Client: An aspartate on a helix stands out in this site, which is otherwise made of strands and loops. The target is a PRC-barrel domain-containing protein from Hyphomicrobiales, and the binder is a nanobody.

Target sequence: MTAFTTKTFHVALLSAGLFAGTAFAQTAGLVDVDDSVMVPPFNVTVDDLDDMDVYDAAGTEIGEIEEVVGTDANTPTAFVVDFDGEGYGDEERVIGLENFAMDGARMTLSLDAAGVATMPMDD

Starting nanobody: QLQLVESGGGLVQAGGSLRLSCTASGSADQMGWFRQGPGKEREFVAVIFIKTGSTYYVDSVKGRFTISRDNAKNTLYLQMNSLKSEDTAVYYCAALRKPGKRTEYYWGKGTRVTVSS

Folding the sequences together gives this model.
């Protein structure tokens, strides 16, 4: 968490400063993680997570995992989620792994639509 | 159409063990177990990802239950050890197929497990 009164890397929770980090800067240098890599905290492989359905906290399906990305091919840090346009937009967003909990064959996102809108797009 | 048939449920004393079986009429991408206790909603127990063999469990059963599969028999197992009264439920076999982008879910009829104190 960073202060939001300065550019590029300052985010304020209370006033929701215009800058949640730039989508461009947060996606720079991220690469696809290899299919066989185990992904903490879920402890299943990238291949297992690919195309897994994503649900919101209310139990509504909101998209699916398109890719697992990270700082290199062996270091997962985020999911690229392909949202289905039902209140969460229909863009692909890069969302850190800490925002998810696995529940069987589905993944639950803890962010609401406003939170998703602050996440970097992955075109 | 995928058919799932559970067996192996029964009455067992607390601390005991039981093994559930589920025979599938065809292949699936994931298979797993859910349960519904008296007056409760159906809850996730365990899943196995068929392609990789990866498994995932709800916290309340970790270290006590083991999910496994016999690929030759198309049969899913749930080995349930150190059973507690809280494990009393109807246990449902489930399977997931993803033949493209569309997810298909299949359920068995369930098998009852009663853990007596």
């Amino acid at each position: 968490m960073t202060a939001f009164t300065t550019k590029t890397f300052h985010v304020a929770l209370l006033s929701a400063g215009l800058f949640a980090g730039t989508a461009f800067a947060q996606t720079a240098g991220l690469v696809d993680v290899d299919d066989s890599v185990m992904v903490p905290p879920f402890n299943v492989t990238v291949d297992d997570l690919d195309d897994m359905d994503v649900y919101d906290a209310a139990g509504t399906e909101i998209g699916e995992i398109e890719e697992v990305v990270g700082t290199d091919a062996n270091t997962p840090t985020a999911f690229v989620v392909d949202f289905d346009g039902e209140g969460y937009g229909d863009e692909e967003r890069v969302i850190g792994l800490e925002n998810f909990a696995m529940d069987g064959a589905r993944m639950t996102l803890s962010l609401d639509a406003a939170g998703v809108a602050t996440m970097p797009m992955d075109d | 159409q995928l058919q799932l048939v559970e067996s192996g449920g029964g009455l067992v004393q607390a601390g005991g063990s039981l093994r559930l079986s589920c025979t599938a009429s065809g292949s699936a991408d994931q298979m797993g177990w859910f349960r519904q206790g008296p007056g409760k909603e159906r809850e996730f127990v365990a899943v196995i990802f068929i392609k990789t063999g990866s498994t995932y469990y709800v916290d309340s059963v970790k270290g006590r239950f083991t999910i496994s599969r016999d690929n030759a028999k198309n049969t899913l197992y749930l080995q349930m050890n150190s059973l507690k009264s809280e494990d009393t439920a109807v246990y449902y076999c489930a399977a997931l197929r993803k033949p493209g982008k569309r997810t298909e879910y299949y359920w068995g009829k369930g098998t009852r497990v009663t853990v007596s104190s």

Consultant: Every structure and binding effect we discuss is computed, and none is measured. Numbering runs sequentially along each chain, with no antibody scheme. Each candidate is made from the best design so far, the incumbent, and compared with it.

Client: The binder's Ser54, in CDR2, rests against the target's Val44 and hydrogen-bonds to that aspartate, Asp48. With lysine in place of Ser54, is the predicted complex more or less stable?

Consultant: Less stable. The candidate has no dependable pose, so its contacts are unknown. Lysine might seem to suit an aspartate, but it is probably too long to replace a close-fitting hydroxyl.

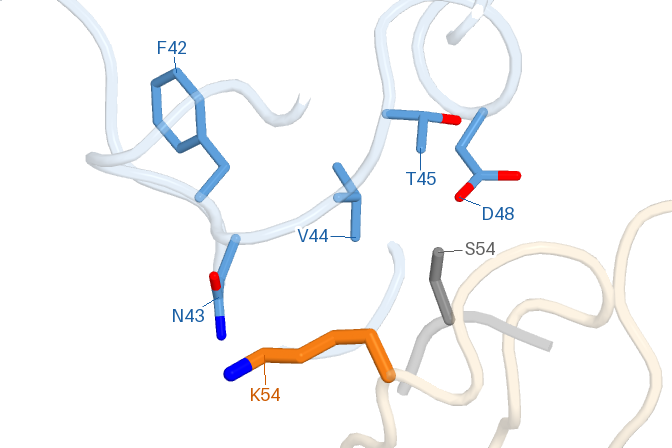
Lysine (orange) in place of Ser54 (gray), with the target's Val44 and Asp48 among the residues in blue. In every panel, a dashed line is a polar contact in that particular model; the text follows the consensus of the predictions, so the two can differ.

Client: In CDR3, Lys98 forms salt bridges with the target's Asp53 and Glu64, and lies against Asp51, hydrogen-bonding to its backbone. Claim: asparagine in place of Lys98 makes a better binder. Agree or disagree?

Consultant: Disagree; it is predicted to bind worse, and its placement is uncertain. A short, neutral amide presumably lacks the reach and charge for this acidic patch.

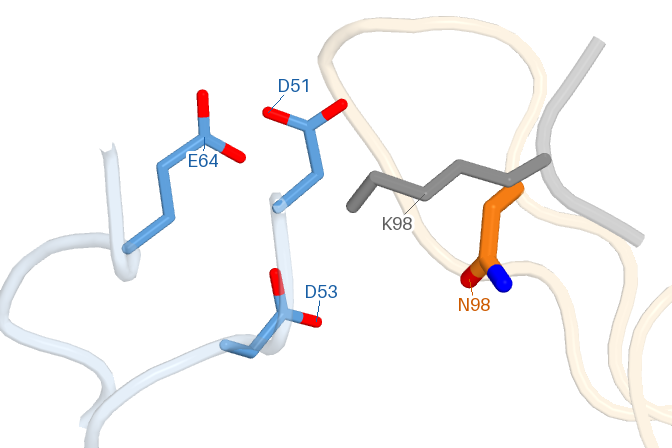
Asparagine in place of Lys98, laid onto the incumbent's pose beside the target's Asp51, Asp53 and Glu64.

Client: Thr103, also in CDR3, hydrogen-bonds to the target's Asp53. If we put valine in place of Thr103, do we lose affinity?

Consultant: Yes, predicted affinity falls, and no clear binding arrangement emerges. Valine has nearly threonine's shape but no hydroxyl, which suggests that the hydrogen bond matters.

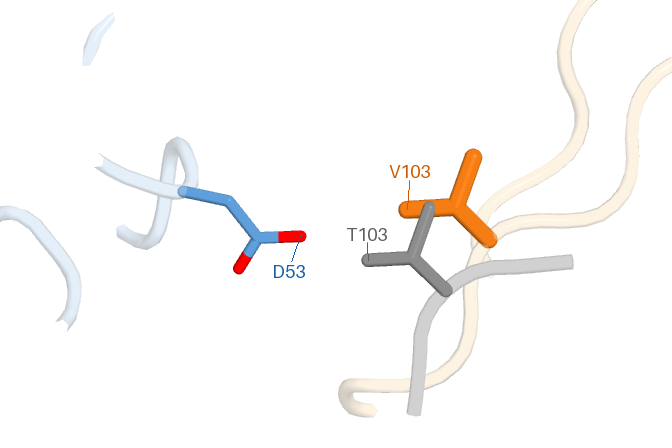
Valine in place of Thr103, with the target's Asp53.

Client: Take tyrosine in place of Ser54, the serine touching the target's Val44 and Asp48. Pick the word for its predicted binding: stronger or weaker?

Consultant: Weaker, with no trustworthy pose. Tyrosine keeps a hydroxyl, but carries it beyond a large ring, probably too far out to stand in for serine's.

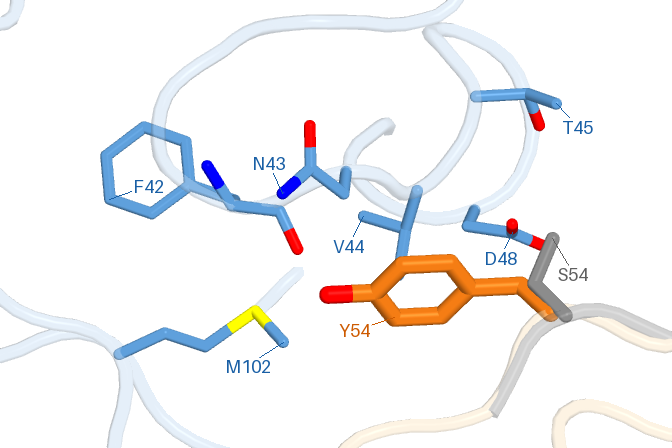
Tyrosine in place of Ser54, overlaid on the incumbent's pose near the target's Phe42, Val44, Asp48 and Met102.

Client: I'm deciding whether to order a candidate with isoleucine in place of Phe49, arginine in place of Ser54 and phenylalanine in place of Lys98. Phe49, in CDR2, lies against the target's Val44, Asp48 and Met52; the serine bonds to Asp48 and the lysine to the acidic patch. Better or worse?

Consultant: Worse; predicted binding drops, and the nanobody cannot be placed reliably. Losing the ring at 49, the hydroxyl at 54 or the charge at 98 could each contribute, but their effects cannot be separated here.

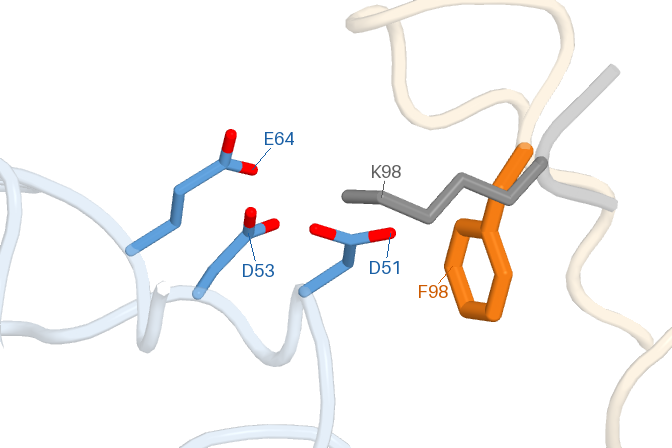
Phenylalanine in place of Lys98, laid onto the incumbent's pose with the target's Asp51, Asp53 and Glu64.

Client: Consider arginine in place of Lys98, which pairs with the target's Asp53 and Glu64. Would you agree that this is the more stable complex?

Consultant: No, it is predicted to be less stable, and its geometry is unresolved. Positive charge alone seems insufficient; arginine's broad, flat tip may fit less well than lysine's compact one.

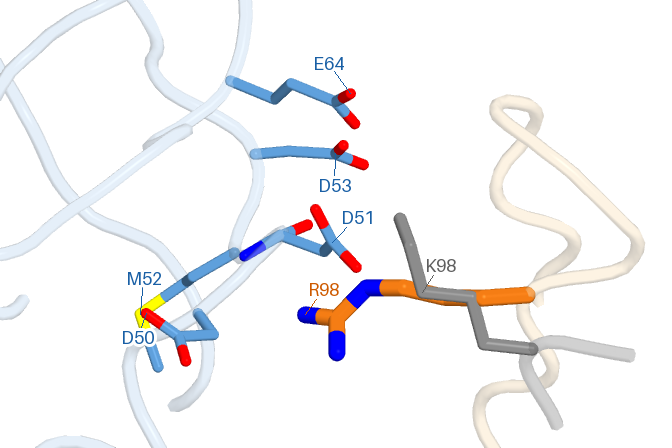
Arginine in place of Lys98, with the target's Asp51, Asp53 and Glu64.

Client: Now asparagine in place of Ser54, histidine in place of Lys98 and arginine in place of Lys101. The serine holds the target's Asp48, Lys98 meets the acidic patch, and Lys101 only grazes the target's Glu64 and Glu66. Claim: this beats the incumbent. Agree or disagree?

Consultant: Disagree; it is expected to bind worse. There is no reliable pose to explain why, though positions 54 and 98 are both sensitive to single edits. The starting design remains the incumbent.

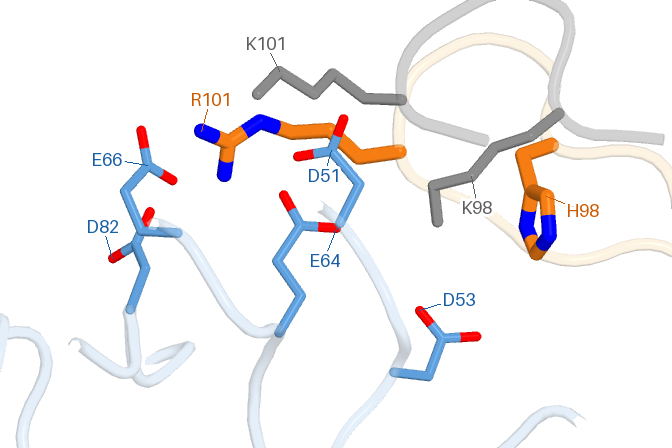
Arginine in place of Lys101 and histidine in place of Lys98, overlaid on the incumbent's pose near the target's Asp53, Glu64 and Glu66.

Client: Leu96, early in CDR3, just brushes the target's Ala105. With tryptophan in place of Leu96, do we lose affinity?

Consultant: No, the predicted gain is large. Trp96 lies against the target's Gly104 and Ala105, while the binder's Val47 gains contact with Gly104, and its Phe49 with the target's Met102. Glycine and alanine leave the loop's backbone accessible, and a broad ring probably covers surface that leucine cannot reach. This becomes the incumbent.

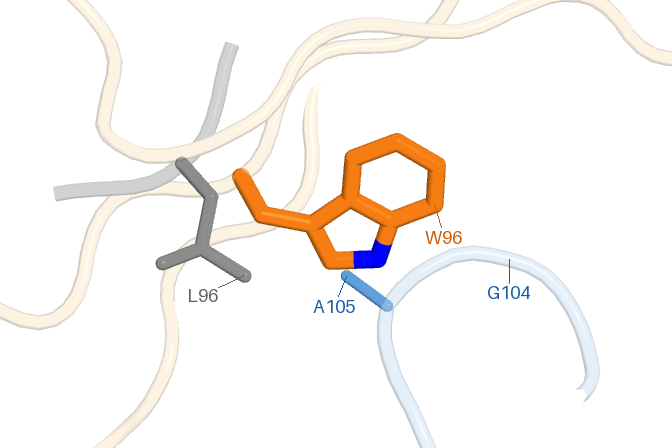
Tryptophan in place of Leu96, with the target's Gly104 and Ala105.

Client: Thr52, in CDR2, leans on the target's Asp48 and hydrogen-bonds to it. With serine in place of Thr52, is binding stronger or weaker?

Consultant: Neither; it is predicted to be about equal. Serine keeps the hydrogen bond and gives up the packing, so threonine's methyl group appears dispensable. The incumbent keeps Thr52.

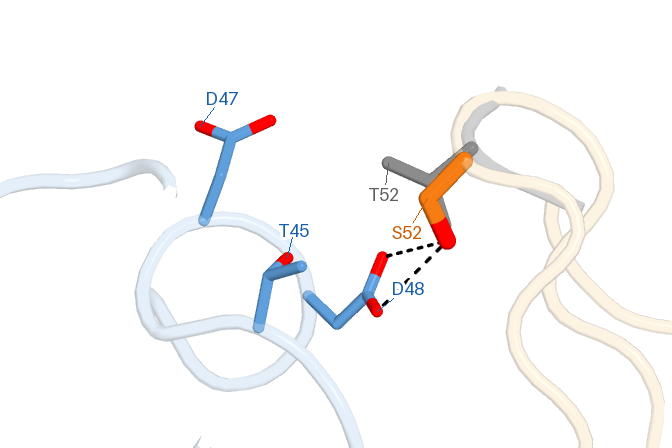
Serine in place of Thr52, with the target's Thr45, Asp47 and Asp48.

Client: Suppose I order valine in place of Thr103, the partner of the target's Asp53, now with Trp96 present. Does it bind better or worse than the incumbent?

Consultant: Far worse; computed binding drops sharply, and the pose becomes uncertain. The tryptophan's added packing apparently cannot make up for the missing hydroxyl.

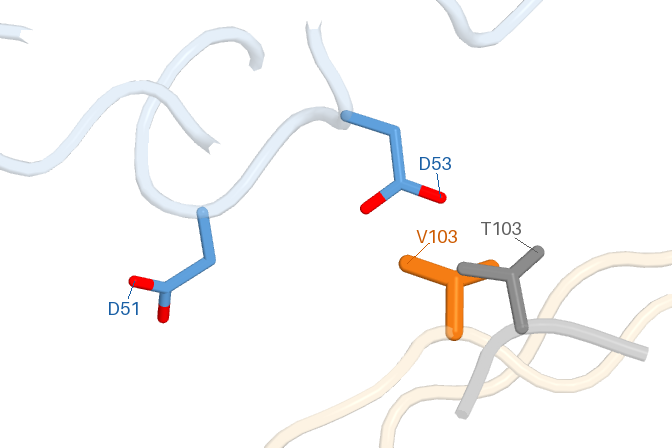
Valine in place of Thr103, with the target's Asp51 and Asp53.

Client: If methionine goes in place of Ser54, which touches the target's Val44 and bonds to Asp48, is the complex more or less stable?

Consultant: Much less stable in the prediction, with no convincing docked arrangement. Methionine could suit a valine neighbour, but cannot replace the hydrogen bond. Together with lysine and tyrosine, it suggests that this position needs a small donor.

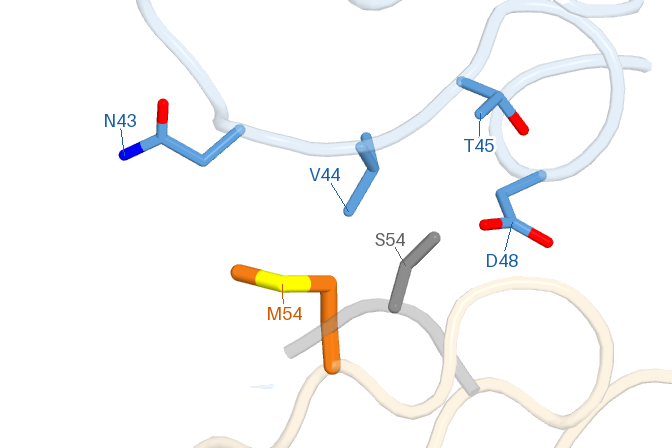
Methionine in place of Ser54, with the target's Asn43, Val44, Thr45 and Asp48.

Client: In the incumbent, Tyr105, late in CDR3, hydrogen-bonds to the target's Asp53 and Tyr55. Claim: glutamate in place of Tyr105 makes a better binder. Agree or disagree?

Consultant: Agree, it is predicted to bind better. Glu105 trades those bonds for a salt bridge with the target's Arg106, and the binder's framework residue Phe34 gains contact with the target's Asp103. Although the site is largely acidic, pairing with this local positive charge seems worth more than the tyrosine's bonds. Glu105 joins Trp96 in the incumbent.

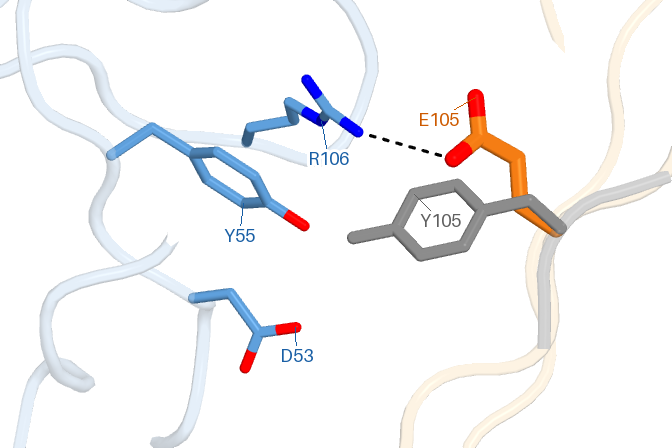
Glutamate in place of Tyr105, with the target's Asp53, Tyr55 and Arg106.

Client: The binder's Val47, at the start of CDR2, sits against the target's Gly104. If we put glutamate in place of Val47, do we lose affinity?

Consultant: Yes, predicted affinity falls steeply. Glu47 still touches Gly104 and hydrogen-bonds to its backbone, as the binder's Gln30 now does, but the binder's Phe34 loses contact with that glycine. Burying a negative charge near the target's Asp103 probably costs more than the new bonds repay.

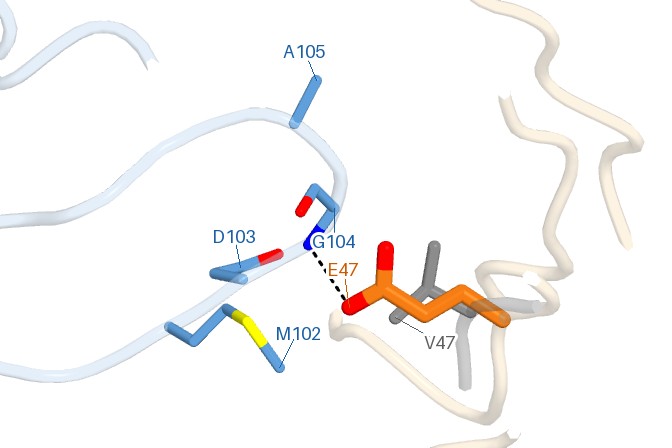
Glutamate in place of Val47, with the target's Met102, Asp103, Gly104 and Ala105.

Client: Take aspartate in place of Glu105, which forms the salt bridge with the target's Arg106. Which word fits its binding, stronger or weaker?

Consultant: Weaker, by prediction. Asp105 hardly reaches Arg106. The charge is unchanged, so glutamate's extra methylene probably supplies the length that the bridge needs.

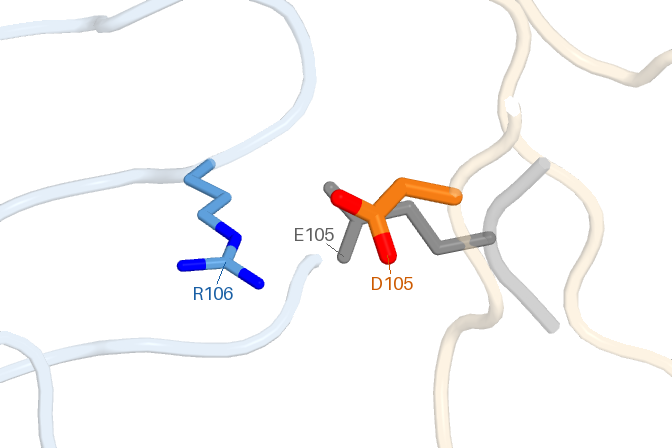
Aspartate in place of Glu105, with the target's Arg106.

Client: I'm weighing an order for alanine in place of Gln30, serine in place of Thr52 and phenylalanine in place of Thr55. Gln30, in CDR1, rests on the target's Ala105. Thr52 touches and bonds to the target's Asp48, and Thr55 skims its Phe42, Asn43 and Val44. Better or worse?

Consultant: Better; predicted binding improves, and all three edits enter the incumbent. Ser52 keeps the hydrogen bond, while Ala30 only grazes Ala105, and Phe55 scarcely meets Phe42 and Asn43. Elsewhere, the binder's Phe44 gains contact with the target's Met102, and its Phe49 with Ala105. The interface may settle more closely, but the edited residues' own contacts do not explain the gain, and no single edit can take the credit.

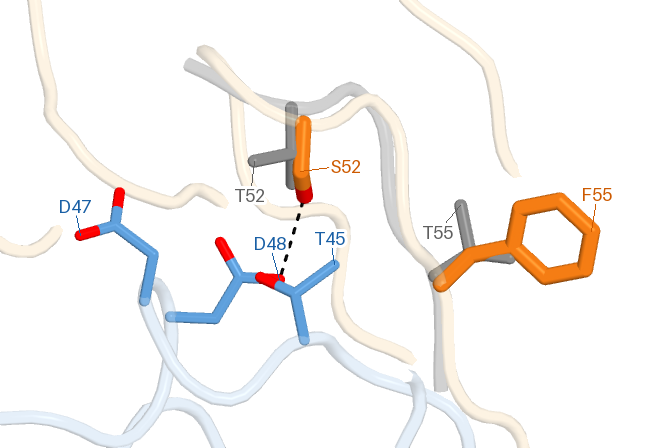
Serine in place of Thr52 and phenylalanine in place of Thr55, with the target's Thr45, Asp47 and Asp48.

Client: The binder's Phe49 now contacts the target's Val44, Asp48, Met52 and Ala105. With valine in place of Phe49, is the complex more or less stable?

Consultant: Far less stable as modelled, and without a credible pose. Valine is hydrophobic too, but probably too small to span the helix, strand and loops that the ring touches.

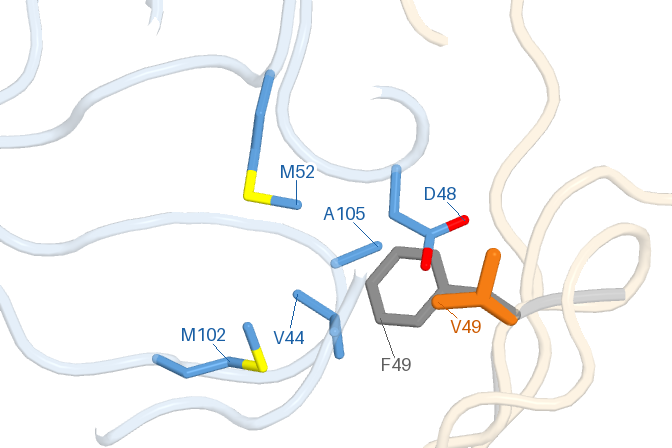
Valine in place of Phe49, laid onto the incumbent's pose with the target's Val44, Asp48, Met52, Met102 and Ala105.

Client: Which design ranks highest overall?

Consultant: The one carrying Ala30, Ser52, Phe55, Trp96 and Glu105. It is predicted to bind far better than the start, with a confidently modelled interface.

Its sequence: QLQLVESGGGLVQAGGSLRLSCTASGSADAMGWFRQGPGKEREFVAVIFIKSGSFYYVDSVKGRFTISRDNAKNTLYLQMNSLKSEDTAVYYCAAWRKPGKRTEEYWGKGTRVTVSS

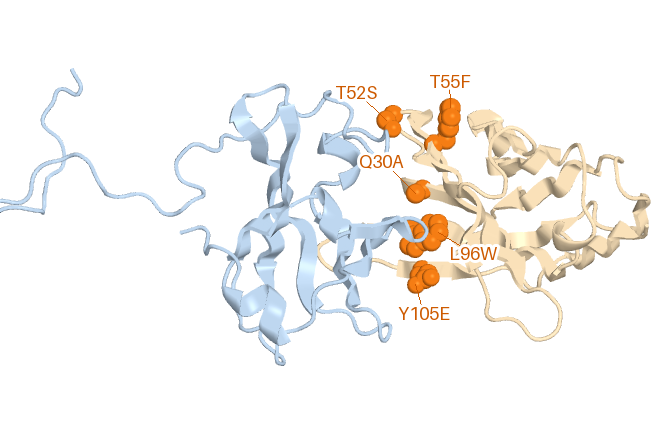
The whole final complex, with the target pale blue, the binder pale orange and the side chains that differ from the start as orange spheres.

Client: What does this target want from a binder?

Consultant: The predictions favor aromatic and nonpolar cover over the target's stretch from Met102 to Ala105. The binder supplies it with tryptophan at 96 and valine at 47, supported by Phe34, Phe44 and Tyr56, which no candidate varies. Its Phe49 links that patch to the target's Val44, Asp48 and Met52.

Around this core, they favor polar groups of the proper length: serine at 54 and serine or threonine at 52 for the target's Asp48, threonine at 103 for its Asp53, and glutamate at 105 for its Arg106. Lysine at 98 outranks its replacements in the starting design, though it is not among the final design's main contacts.

They argue against bulk at 54, a negative charge at 47, a small side chain at 49, losing the hydroxyl at 103 and shortening the acid at 105.